A tryptophan on a helix near the target's C terminus, together with a phenylalanine and a proline from nearby strands, formed a nonpolar patch in the binding site. The target was a DUF1795 domain-containing protein from Micrococcaceae, and the binders were a ranked series of variants of a 118-residue nanobody (VHH). All structures and binding outcomes were computed rather than measured.

Target sequence: MHNPEIEFTLSEHRDARFRLPIPQDWEMDTSGSDKGVFIYMGSEAWGSSRFRPNIVVIQRAYDYRHDNDEDFYREILATDAGLADQLAEYRNIHLSWDTLGEDSAAVLRVSSYRNEEGTPLMLYQWNALRSGLEVNFAITFPTADYSVWADLAYAWAKDFEWTV

Starting nanobody: ELQLVESGGGLVQAGGSLTVSCAASGFILSRYAMGWSRQAPGKERELVAYIISAWIIKYEDTVKGRFTISRDNAKNTLYLQMNSLKPEDTAMYYCARLTLSNNKASYWGQGTQVTVSG

Residues were numbered sequentially along each chain, not by an antibody scheme. In the starting model, binder L100 in CDR3 lay against that patch (target W156, F8 and P21) and against target D159, to which its backbone hydrogen-bonded. In CDR1, binder R31 and Y32 met target Y154 and K158, respectively. In CDR2, binder W55 rested on target W46 and V148, and binder I56 on target W46 and L152. Framework R71 formed a salt bridge with target D151. Each trial was made from the best design so far, called the parent.

In trial 1, the CDR2 substitution I56Y was a step backward from the parent in predicted binding. The isoleucine had contacted target W46 and L152, whereas the tyrosine variant could not be placed reliably, leaving no new contacts to explain the loss.

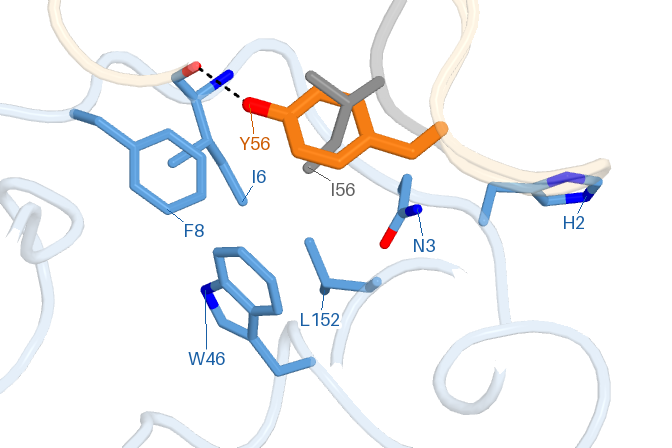
Binder I56Y near target I6, F8, W46 and L152, with the old side chain in gray, the new one in orange and target residues in blue. In every panel, a dashed line is a polar contact in that particular model; the description keeps to bonds found in a majority of the models.

For L100Y in trial 2, the model expected binding to fall sharply. The leucine's seat on target F8, P21 and W156 gave way to an uncertain binding mode. A larger, rigid ring bearing a hydroxyl may have fitted this nonpolar patch poorly.

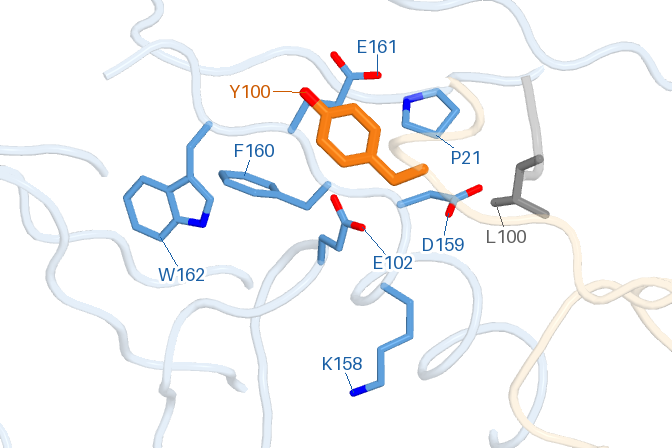
Binder L100Y laid onto the parent's pose, near target P21, K158, D159 and W162.

Trial 3 combined R31Y in CDR1 with L100R in CDR3, and predicted binding dropped steeply. Binder R31 had hydrogen-bonded to target Y154, but neither new residue could be positioned with confidence. Placing a charge on the leucine's nonpolar patch was a plausible cause, although the two effects were not separated.

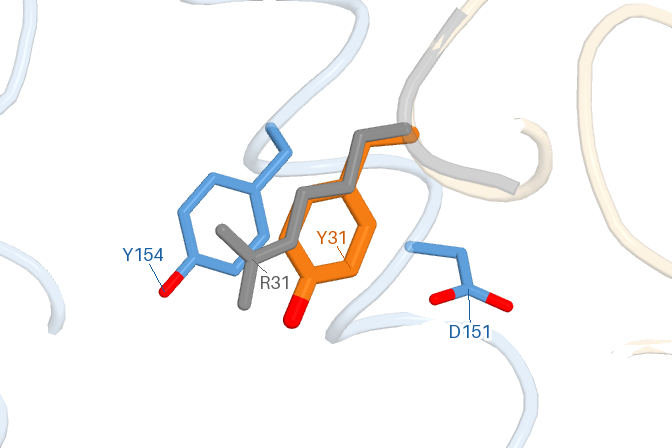
Binder R31Y laid onto the parent's pose, beside target D151 and Y154.

In terms of modelled binding, L100E in trial 4 was a large step backward. No dependable complex emerged. In the leucine's place, glutamate would have had to shed water against nonpolar side chains while approaching the like charge of target D159, both probably unfavorable.

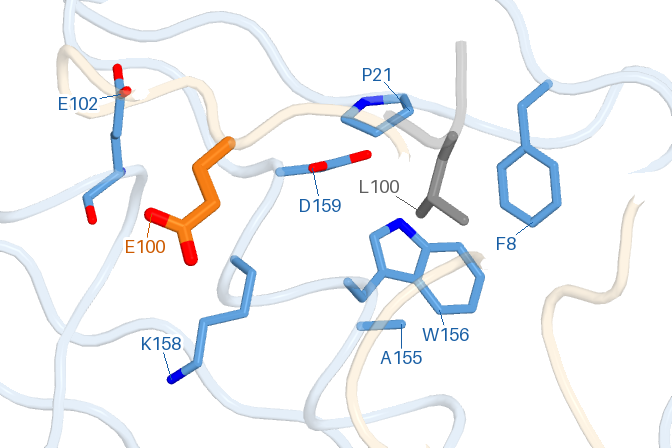
Binder L100E laid onto the parent's pose, among target F8, P21, W156 and D159.

For R31H in trial 5, the model expected binding to rise, and the variant became the parent. Histidine kept the packing against target Y154 and the main-chain hydrogen bond with target A155, but lacked the arginine's hydrogen bond to Y154. That bond was apparently dispensable, and a compact ring may have suited the tyrosine better than a long, flexible cation.

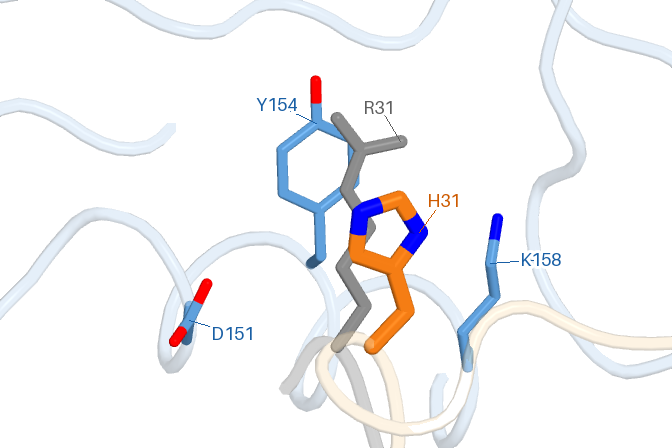
Binder R31H beside target D151, Y154 and K158.

Trial 6 introduced S101V in CDR3, and computed binding rose. Serine had contacted only target L10, whereas valine reached target F8, T9, L10 and P21. Its branched hydrocarbon side chain probably extended the nonpolar contact beside binder L100. Elsewhere, binder W55 gained a hydrogen bond to target S147. S101V was carried forward with R31H.

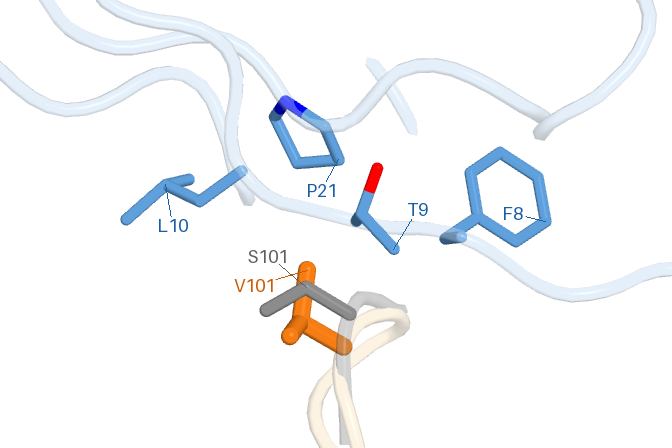
Binder S101V against target F8, T9, L10 and P21.

In trial 7, the CDR2 pair I52H and W55T was neither a gain nor a loss in predicted binding. Binder I52 had only grazed target F8, D151, L152 and A155, and histidine settled against F8. Threonine gave up the tryptophan's packing on target M1, H2 and V148, but lay against target S147 and hydrogen-bonded to the backbone of S147 and V148. Binder S53 also bonded to that backbone, and binder I56 reached target V148. The new polar contacts may have offset the lost packing, and the parent was retained.

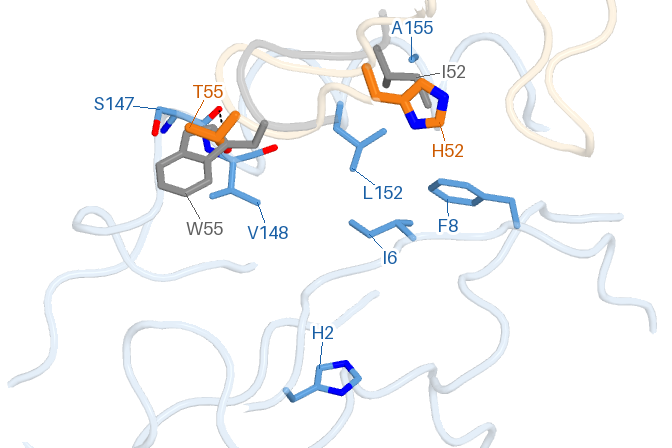
Binder W55T and I52H near target H2, F8, S147, V148 and L152.

For I52F in trial 8, the model expected a large fall in binding. The ring made fuller contact with target F8, L152 and A155 than isoleucine had, yet binder W55 lost its hydrogen bond to target S147 and binder L100 lost a contact with target A155. The added bulk may have shifted the neighboring loops.

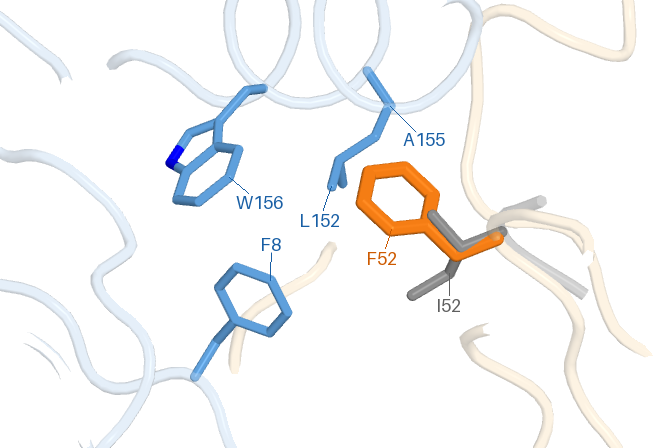
Binder I52F among target F8, L152, A155 and W156.

Trial 9 placed Y32E in CDR1, and binding dropped, according to the model. Tyrosine had lain along target K158, whereas glutamate scarcely reached K158 or A155 and formed no salt bridge. Binder R97 came close to the like charge of target K158, and the two contacts lost in trial 8 were lost again. Ring packing seemed to serve this lysine better than an opposite charge did.

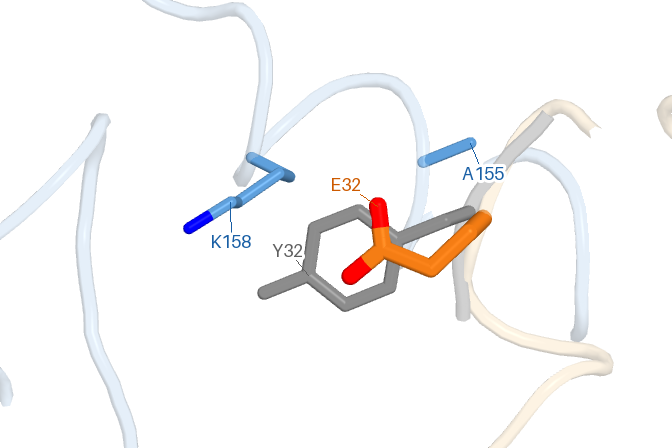
Binder Y32E beside target A155 and K158.

In trial 10, L100I was a step backward in computed binding. Isoleucine preserved most of the leucine's contacts, including the backbone hydrogen bond to target D159, but missed target A155. Binder W55 lost its bond to target S147 while gaining contact with target W46, and binder I56 reached target F8. Because leucine and isoleucine are isomers, the result suggested that the position of the branch mattered.

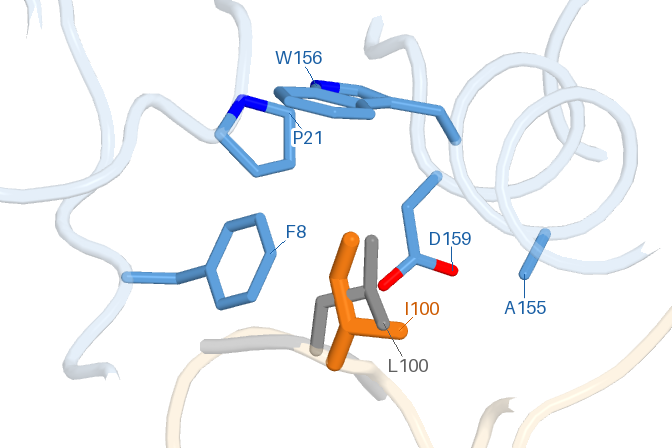
Binder L100I among target F8, P21, A155, W156 and D159.

For I56W in trial 11, the model expected binding to hold. In this parent the isoleucine touched target I6 and L152. Tryptophan instead covered target F8, W46 and L152, and binder I52 also closed on L152. This tolerance argued against size alone as the explanation for trial 1, although the parents differed. The substitution was not kept.

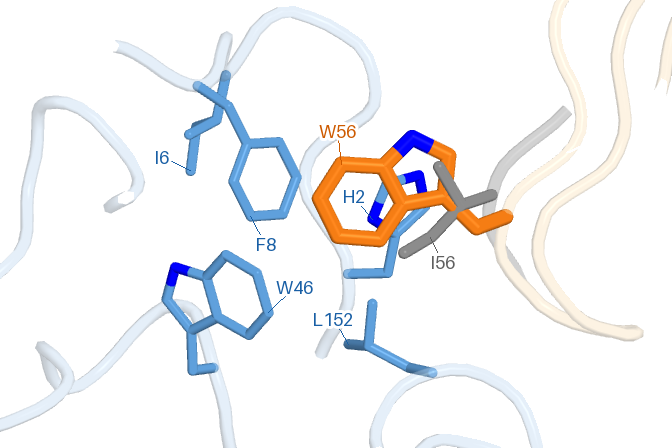
Binder I56W near target I6, F8, W46 and L152.

Trial 12 paired W55E in CDR2 with T99K in CDR3, and predicted binding rose. Glutamate left target M1 and H2, kept a hydrogen bond to target S147, and nestled against S147 and V148. Binder S53 gained hydrogen bonds to the backbone of those two residues, and binder I52 gained packing on target L152. Lysine, like threonine before it, only brushed target D159, though their opposite charges may have helped. Neither substitution could be credited alone, and similar S53 bonds had brought no net gain in trial 7. Both were carried forward.

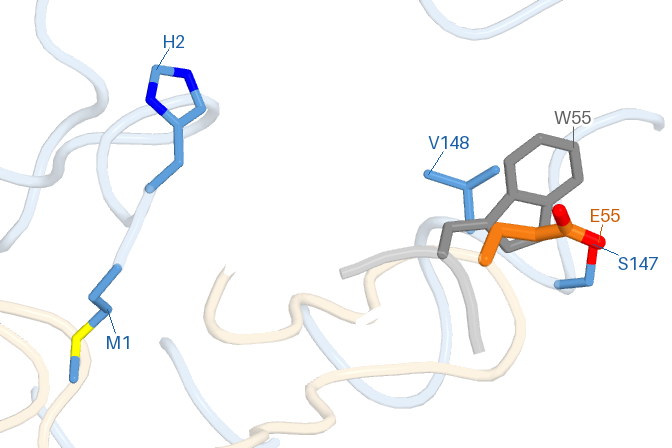
Binder W55E near target M1, H2, S147 and V148.

In trial 13, I52L with L100F was a large step backward in modelled binding. Binder L52 added target F8 to the existing contact with target L152, and binder F100 retained all the partners of L100. However, binder V101 lost target F8, binder E55 no longer packed against target S147, and binder S53 lost its bond to the S147 backbone. Crowding around target F8 was a possible cause, to which either substitution could have contributed.

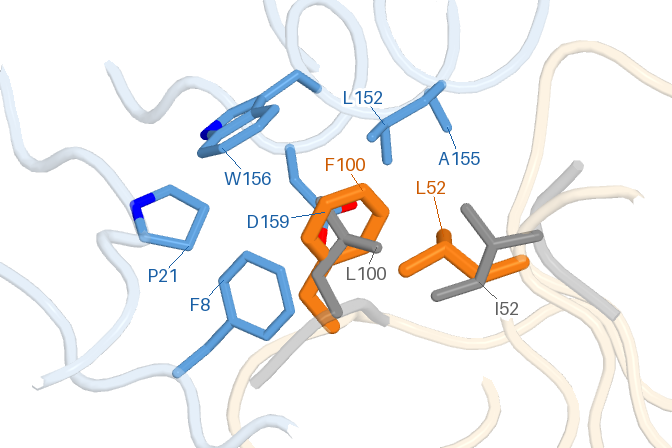
Binder L100F and I52L among target F8, P21, L152 and W156.

For Y32F in CDR1 with L98D in CDR3, in trial 14, the model expected binding to fall sharply. Binder Y32 had rested on target K158, and binder L98 had been in marginal contact with target D159. The variant had no reliable placement, so repulsion between the aspartates, a disturbed CDR3 and loss of the tyrosine hydroxyl all remained possible explanations.

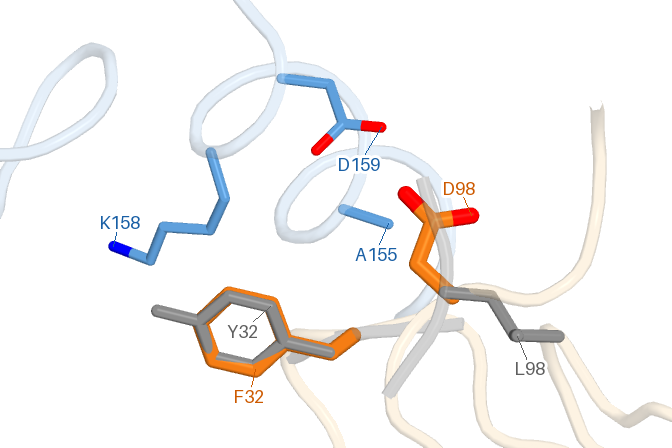
Binder Y32F and L98D laid onto the parent's pose, near target A155, K158 and D159.

Trial 15 introduced Y50L and K58R in CDR2, and computed binding held steady. Leucine lost the tyrosine's faint contact with target I6. Arginine preserved the lysine's packing and salt bridge with target E5 and added hydrogen bonds to target N3 and the backbone of target P4. Such bonds to a terminal loop may have been worth little, or been offset by Y50L. Neither substitution was kept.

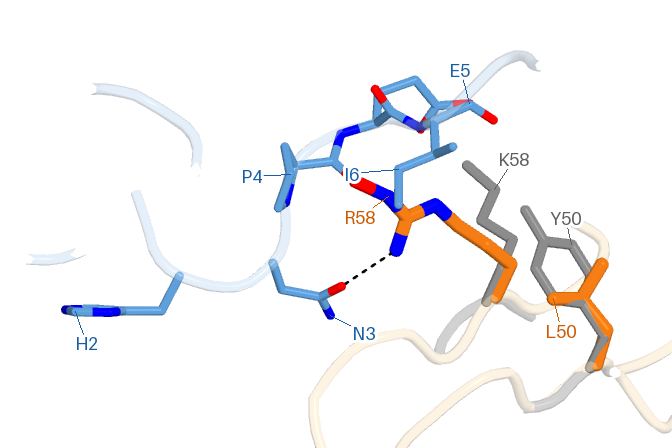
Binder K58R and Y50L beside target N3, P4, E5 and I6.

In trial 16, L100I, now made in the parent carrying W55E and T99K, was a step backward in predicted binding. Isoleucine held target F8, P21, W156 and D159 but missed target L152 and A155. Binder S53 lost its bond to the target S147 backbone, and new packing of binder I56 on target L152 and binder K99 on target D159 did not compensate. As in trial 10, leucine's shape appeared to reach the helix better.

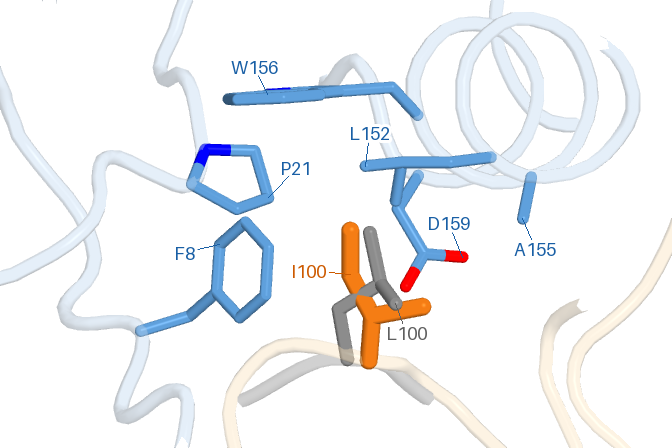
Binder L100I among target F8, P21, L152, A155, W156 and D159.

The best design overall was that of trial 12, carrying R31H, W55E, T99K and S101V. It ranked far above the start in predicted binding, and its interface was modelled with confidence.

Final nanobody: ELQLVESGGGLVQAGGSLTVSCAASGFILSHYAMGWSRQAPGKERELVAYIISAEIIKYEDTVKGRFTISRDNAKNTLYLQMNSLKPEDTAMYYCARLKLVNNKASYWGQGTQVTVSG

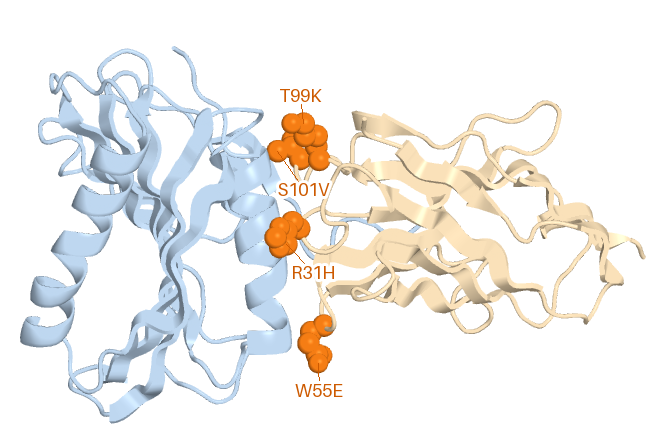
The whole final complex, with the target in pale blue, the binder in pale orange and side chains differing from the start as orange spheres.

Taken together, the predictions favored closely fitted aliphatic side chains in CDR3: leucine at binder position 100, between target F8 and P21 and the helix bearing W156, and valine at 101, against target F8, L10 and P21. In CDR1 they favored histidine at 31 on target Y154 and tyrosine at 32 on target K158. In CDR2 the preferred arrangement had isoleucine at 52 on target L152, with serine at 53 and glutamate at 55 engaging target S147 and V148, the glutamate having been assessed only alongside lysine at 99. Salt bridges from binder K58 to target E5 and from binder R71 to target D151 completed the interface. Binder position 56 accepted isoleucine or tryptophan, and 58 appeared to accept either lysine or arginine.

The predictions disfavored aromatic, charged or β-branched replacements at binder position 100, phenylalanine at 52, glutamate at 32, tyrosine at 56, and Y32F combined with L98D. Larger side chains that added local contacts brought no predicted benefit when neighboring contacts were lost.